# Designing a minibinder for a phage gp6-like connector protein

The target is the phage gp6-like head-tail connector protein from Hyphomicrobiales.

Target sequence: MTMPVTVAEAKMHLRVEDDLEDAYITGLIETATDYVESVGVASATPVAPAVRHAVLLLVAHFYENRSAAGEQPSNAIAFGVNALLAPHREATL

Starting binder sequence: SNNYPSIKDIIVILIQILKHVQEKVKNGEKLSKEEQRVIIYILRLLLESAIEEGASQDVVNYIKELIRLAKEDTPDLDKIISILIKAIKELKN

This is the structural model for those sequences.
Amino acid sequence: MTMPVTVAEAKMHLRVEDDLEDAYITGLIETATDYVESVGVASATPVAPAVRHAVLLLVAHFYENRSAAGEQPSNAIAFGVNALLAPHREATL
Amino acid sequence: SNNYPSIKDIIVILIQILKHVQEKVKNGEKLSKEEQRVIIYILRLLLESAIEEGASQDVVNYIKELIRLAKEDTPDLDKIISILIKAIKELKN
Repeated sequence: MTMPVTVAEAKMHLRVEDDLEDAYITGLIETATDYVESVGVASATPVAPAVRHAVLLLVAHFYENRSAAGEQPSNAIAFGVNALLAPHREATL
Repeated sequence: SNNYPSIKDIIVILIQILKHVQEKVKNGEKLSKEEQRVIIYILRLLLESAIEEGASQDVVNYIKELIRLAKEDTPDLDKIISILIKAIKELKN
């Protein structure tokens, strides 16, 4: 699976300077990418800026709320993420 | 080269989120910390996109004020919406 965000990008967004949590942050990126695909948005690179920031918003949420990682994001986070993703969802008409 | 969604796309997203949250508050719900974090995140995207697209200093100053208001312990959503409208009018000039 091609990840839409690198660990380095996520770390800059999170303001994490060391490498101690790289494996954990990689897992969060994978979780966020899975959520994005689950709501009908392709994660193949290159991704639109809105898709990249939806992933980063999810990663930051899970990083700050570790008990929520691997679960559905909170309603507030999901609303913001889905608003970013809406123009990029696959349509079936 | 495109690090952020366009100003117009972010404004559409922000209006959707603010209307959703405003309706919840009118119905007796409280603005959650998660909702506040999403609003702040989207406002920061707006700031960065405005700077990247070369928006006027007046527009940048309105967005900085929006971020300050959104960070208050109990944000005033009506005031935030009022200032957002002023920023949008200035963008049209």

Every structure and binding outcome here is computed rather than measured in an experiment.

## 1. I17V and H20V

Problem: The starting binder, our first parent sequence, has no reliable modelled position on the target, so its contacts are unknown. What happens with I17V and H20V in its helix 1?

Solution: Predicted affinity stays about the same, and the parent sequence is kept. The smaller valines leave the placement uncertain.

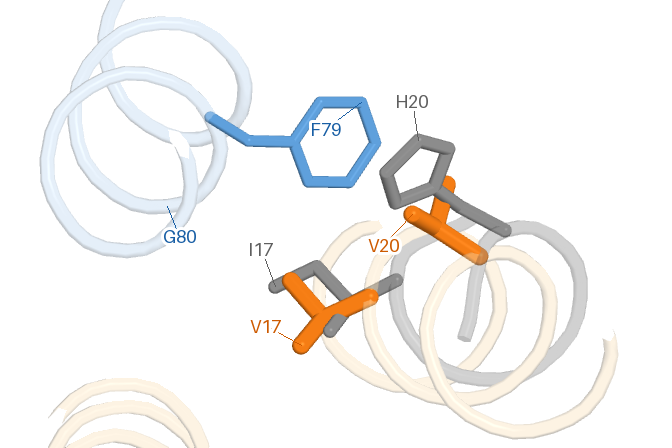
I17V and H20V with target F79 and G80; old side chains are gray, new ones orange and target residues blue. Only one of the repeated predictions is pictured each time, with dashes for its possible hydrogen bonds; a bond that most other predictions lack is treated as absent in the text.

## 2. I13M and E35G

Problem: How does the binder respond to I13M in helix 1 with E35G in helix 2?

Solution: Predicted affinity falls. Glycine may loosen the helix, but there are no dependable contacts to consult.

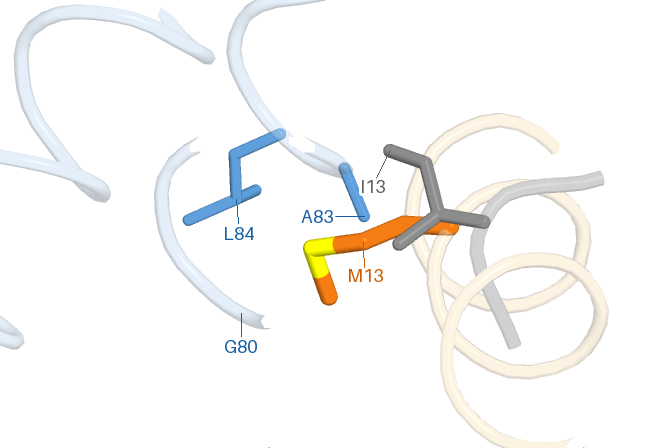
I13M with target G80, A83 and L84.

## 3. N3E and P5R

Problem: N3E and P5R put charges into the binder's opening loop. What follows?

Solution: This variant is a poorer predicted binder. Its position remains unsettled, leaving the cause unclear.

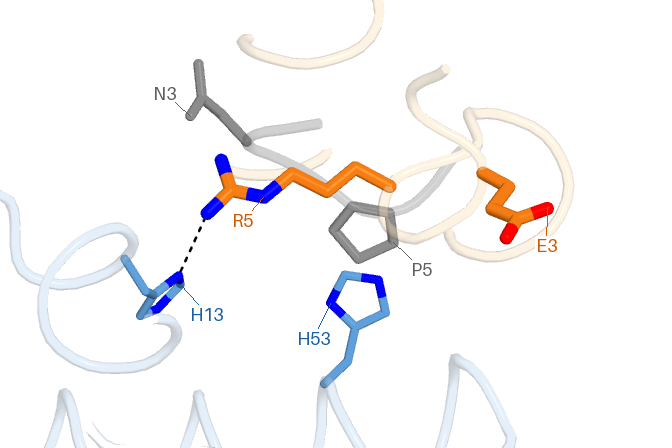
N3E and P5R with target H13 and H53, the old binder overlaid on the new pose.

## 4. P5W and Y41L

Problem: P5W adds an aromatic side chain to that loop, while Y41L removes one from helix 2. How does the trade fare?

Solution: The modelled interaction gets weaker, with no trustworthy structure to explain why.

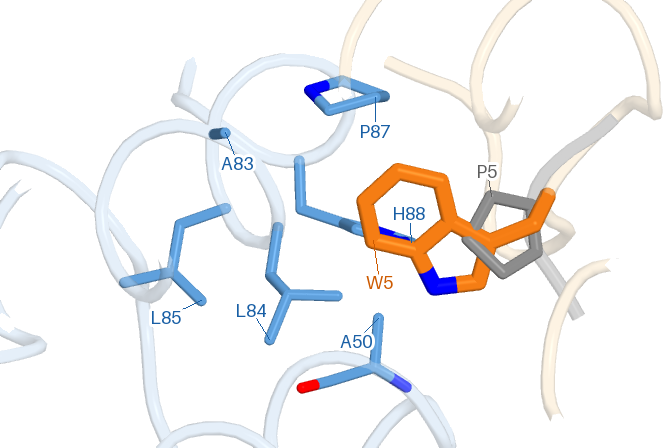
P5W with target A50, L84 and P87, the old binder overlaid on the new pose.

## 5. H20Y and Y41V

Problem: Suppose binder helix 1 gains a tyrosine through H20Y and helix 2 loses one through Y41V. Which way does the prediction move?

Solution: The variant is predicted to bind more weakly. Its contacts are too uncertain to implicate either change.

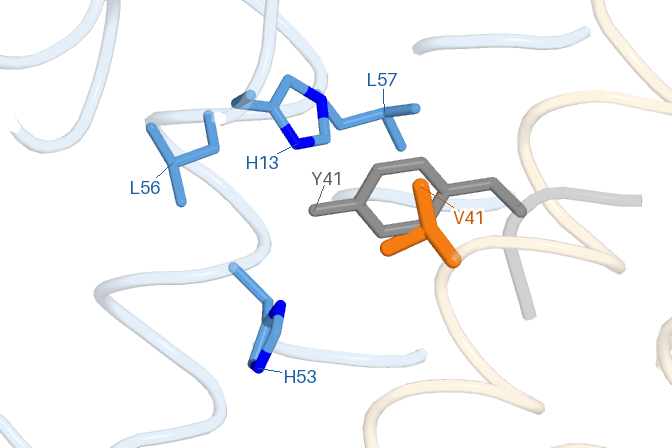
Y41V with target H13, H53, L56 and L57.

## 6. E35N and V38L

Problem: In binder helix 2, E35N removes a charge and V38L lengthens a nonpolar side chain. What would you expect?

Solution: The pair is predicted to be damaging, and the binder still lacks a definite position.

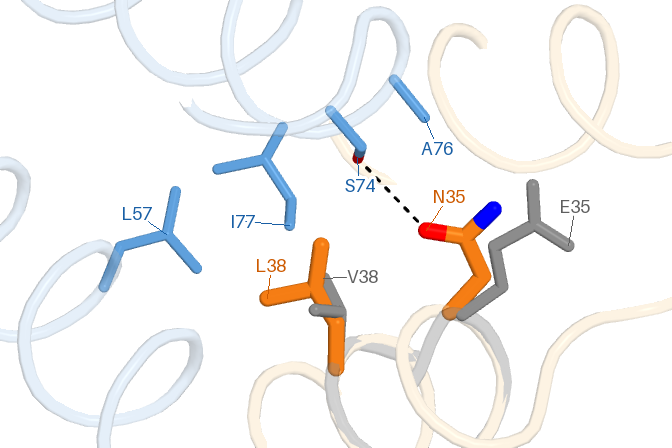
E35N and V38L with target L57, S74, A76 and I77, the old binder overlaid on the new pose.

## 7. H20F and L45F

Problem: H20F and L45F place phenylalanines in binder helices 1 and 2. What do the rings do?

Solution: Predicted affinity rises sharply, and this variant becomes the parent sequence. The binder now has a well-defined position, with F20 against target F79 and F45 among target P49, A50, H53 and L84. Broad nonpolar rings probably suit these largely hydrophobic patches, though neither change is tested alone.

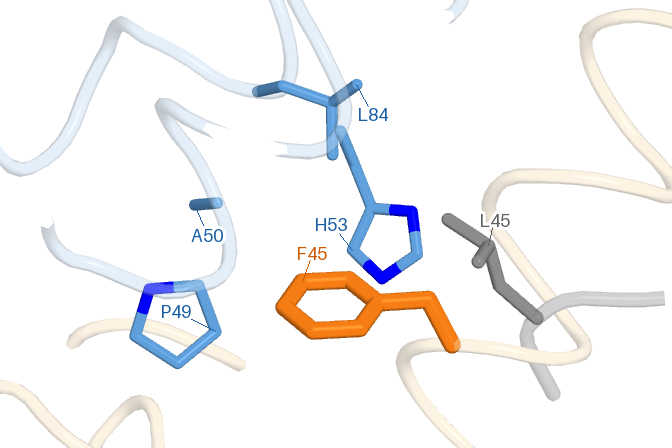
L45F with target P49, A50, H53 and L84.

## 8. V12M, Y41L and F45Y

Problem: Binder V12, in helix 1, touches target A86 and P87. Binder Y41 meets target H13 and hydrogen-bonds to H53, which binder F45 also touches. What comes of V12M, Y41L and F45Y?

Solution: The modelled interaction gets much weaker, and the defined placement disappears. Leucine cannot make tyrosine's hydrogen bond, and a hydroxyl at position 45 may be costly to bury, but any of the three could be responsible.

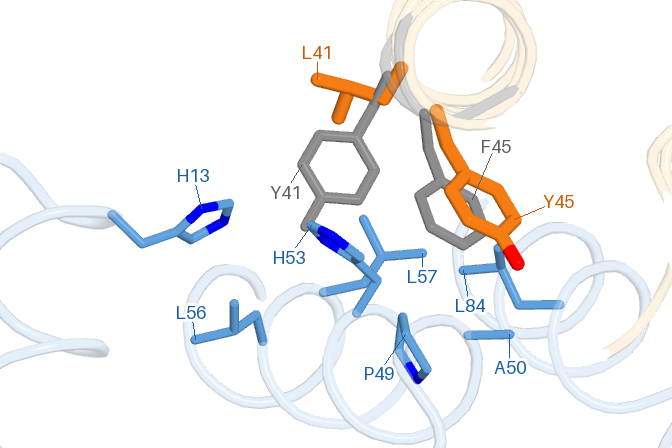
Y41L and F45Y with target H13, P49, H53 and L84, the variant overlaid on the earlier pose.

## 9. F20H and E90D

Problem: Binder F20 rests on target F79, while binder E90 in helix 4 has no consistent target contact. How do F20H and E90D fare?

Solution: The result is a far poorer predicted binder that cannot be reliably placed. A more polar ring and aspartate's lower helix propensity might both matter in this background, but their effects cannot be separated.

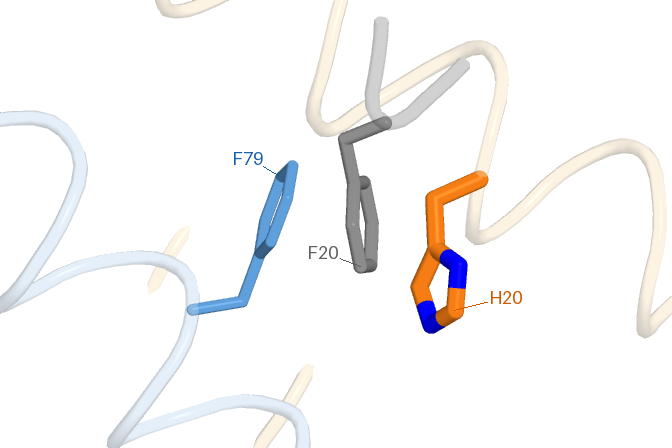
F20H with target F79.

## 10. P5V and K33R

Problem: Neither P5 in the binder's loop nor K33 in its helix 2 touches the target consistently. What is the effect of P5V and K33R?

Solution: The pair is predicted to be advantageous and is carried forward. V5 now meets target A50, while R33 finds no regular partner. Binder N3 gains a hydrogen bond to target R52, and binder I13 reaches target L84. Removing proline's constraint may let the loop settle against the target.

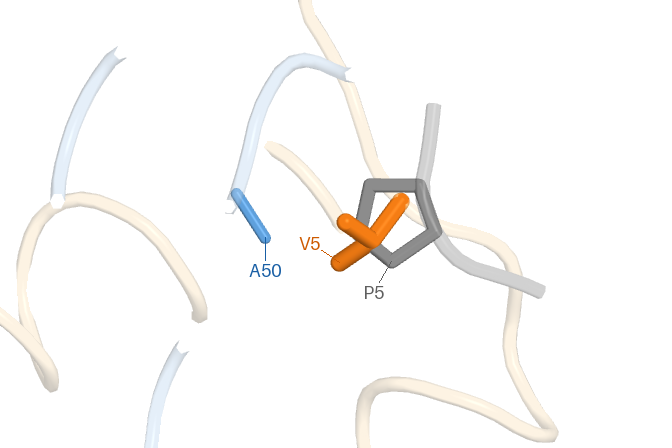
P5V with target A50.

## 11. I13F, F20V and V38M

Problem: Binder I13 touches target A83, L84 and P87; binder F20 touches target F79; and binder V38 touches target L57, I77 and F79. What if they are resized by I13F, F20V and V38M?

Solution: Predicted affinity falls steeply, and the binder's position becomes uncertain. Larger side chains at 13 and 38 may crowd the interface, while valine at 20 has less reach.

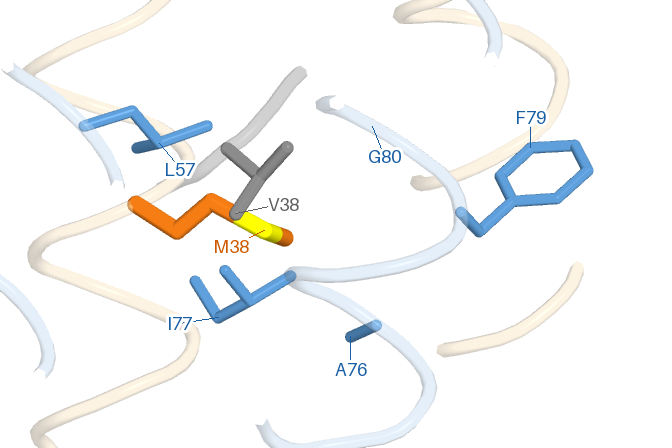
V38M with target L57, A76, I77 and F79.

## 12. I17K and F20V

Problem: Binder I17 only grazes target F79, whereas binder F20 lies against it. Where do I17K and F20V lead?

Solution: The variant is predicted to bind more weakly. The binder shifts and V20 loses target F79, which binder I13, L14 and K17 now touch. Binder S6 replaces D9 against target P87, and binder N3 and V12 lose their respective links to target R52 and A86. The new contacts apparently fail to repay those losses.

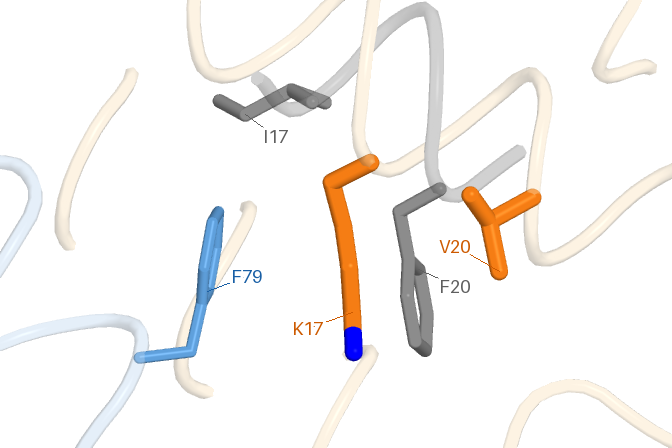
I17K and F20V with target F79, the old binder overlaid on the new pose.

## 13. V38L and F45Y

Problem: Binder V38 sits against target L57, I77 and F79, and binder F45 against target P49, A50, H53 and L84. What do V38L and F45Y bring?

Solution: The pair is predicted to be severely damaging, leaving no reliable placement. Both variants carrying F45Y fare badly, suggesting that its pocket disfavors a hydroxyl, although V38L also appears in two setbacks.

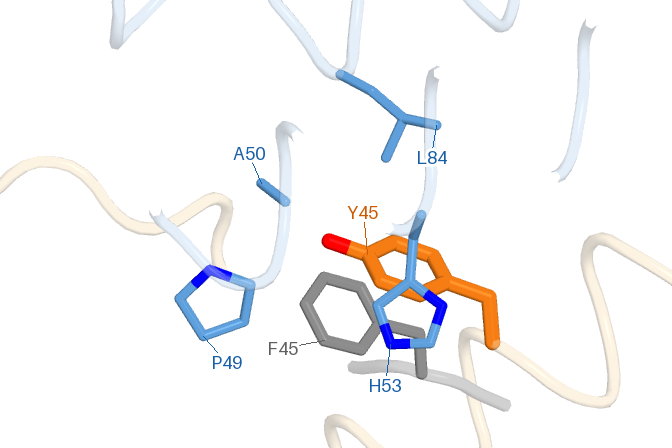
F45Y with target P49, A50, H53 and L84.

## 14. F20H, A70L and L84I

Problem: Binder F20 touches target F79, while the binder's own A70 (helix 3) and L84 (helix 4) make no regular target contact. What happens with F20H, A70L and L84I?

Solution: This variant is predicted to bind more tightly and becomes the parent sequence. H20 still meets target F79, binder V38 loses that contact, and L70 and I84 gain none. The contacts do not explain the improvement, which may reflect packing within the binder. Compared with variant 9, this suggests that histidine's fit at 20 depends on the surrounding sequence.

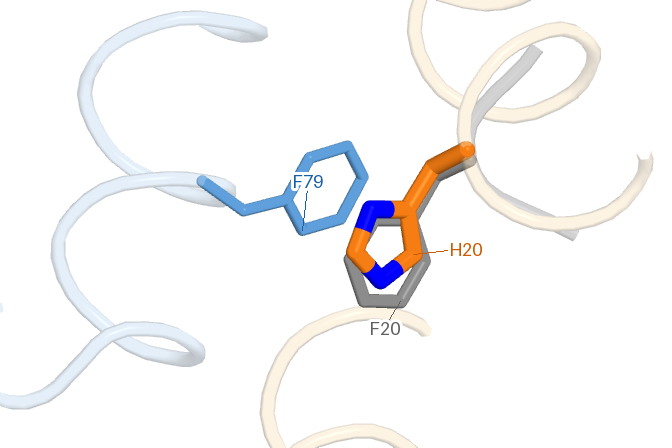
F20H with target F79.

## 15. S1V and Y4A

Problem: In the binder's loop, S1 has no consistent partner and Y4 just brushes target P49. How do S1V and Y4A play out?

Solution: Predicted affinity falls. V1 remains unpartnered and A4 still skims target P49, so the contacts offer no explanation.

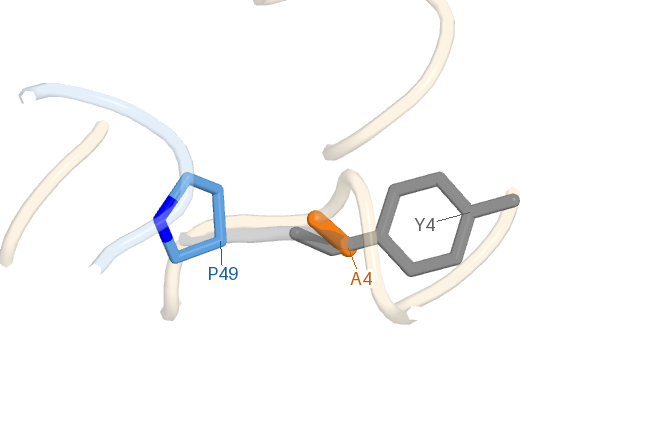
Y4A with target P49.

## 16. I17M and I42Y

Problem: Binder I17 lightly touches target F79, and binder I42 in helix 2 covers target G80 and L84. What would you predict for I17M and I42Y?

Solution: The modelled interaction gets weaker. M17 remains marginal, while Y42 keeps the old contacts and adds target F79 and A83. Touching more need not mean fitting better: tyrosine may be too bulky or polar here.

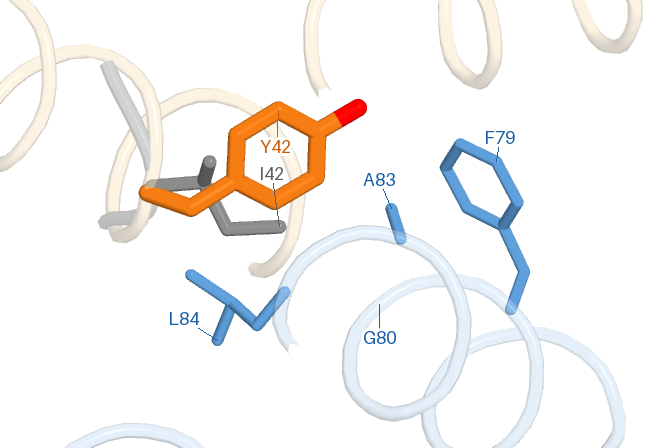
I42Y with target F79, G80, A83 and L84.

## 17. Y41Q and I42Y

Problem: Binder Y41 lies against target H13, H53 and L57, hydrogen-bonding to H53, and binder I42 meets target G80 and L84. What results from Y41Q with I42Y?

Solution: The variant is a much poorer predicted binder, with no settled position. The drop exceeds that of variant 16, which shares I42Y, hinting that losing the ring at 41 adds to the cost.

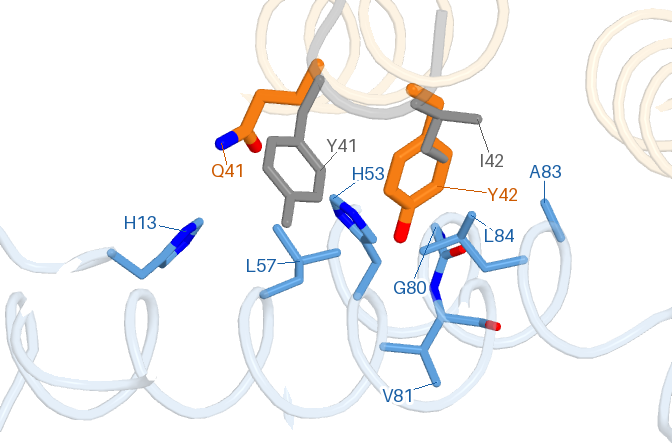
Y41Q and I42Y with target H13, H53, L57, G80 and L84.

## What the target wants from a binder

The best predicted binder is variant 14, which differs from the start by P5V, K33R, L45F, A70L and L84I.

Final sequence: SNNYVSIKDIIVILIQILKHVQEKVKNGEKLSREEQRVIIYILRFLLESAIEEGASQDVVNYIKELIRLLKEDTPDLDKIISIIIKAIKELKN

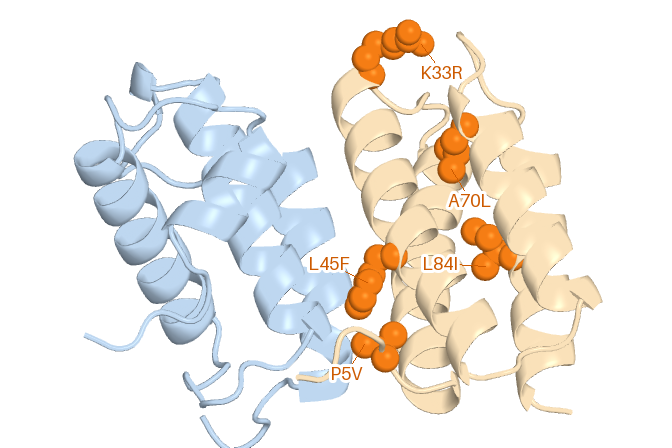
The final complex, with the target pale blue, the binder pale orange and side chains that differ from the start as orange spheres.

The predictions favor a mostly hydrophobic interface with two aromatic anchors on binder helix 2. Phenylalanine at 45 fits among target P49, A50, H53 and L84, and L45F is the only change retained from the variant that first gives a defined complex. Tyrosine at 41 meets target H13 and L57 and hydrogen-bonds to H53.

Around these rings, compact branched side chains are preferred: binder V38 on target L57 and A76, binder I42 on target G80 and L84, and binder V12 and I13 along target A83 to P87. Target F79 is covered by binder I39 and a ring at 20, either phenylalanine or, in a suitable background, histidine. Polar residues line the edges, where binder N3 and the N2 backbone hydrogen-bond to target R52, and binder E34 to target S74.

The predictions disfavor tyrosine at binder positions 42 and 45, loss of the ring at 41, valine in place of F20, and larger or longer side chains at 13 and 38. Each preference is an inference, since every variant combines changes.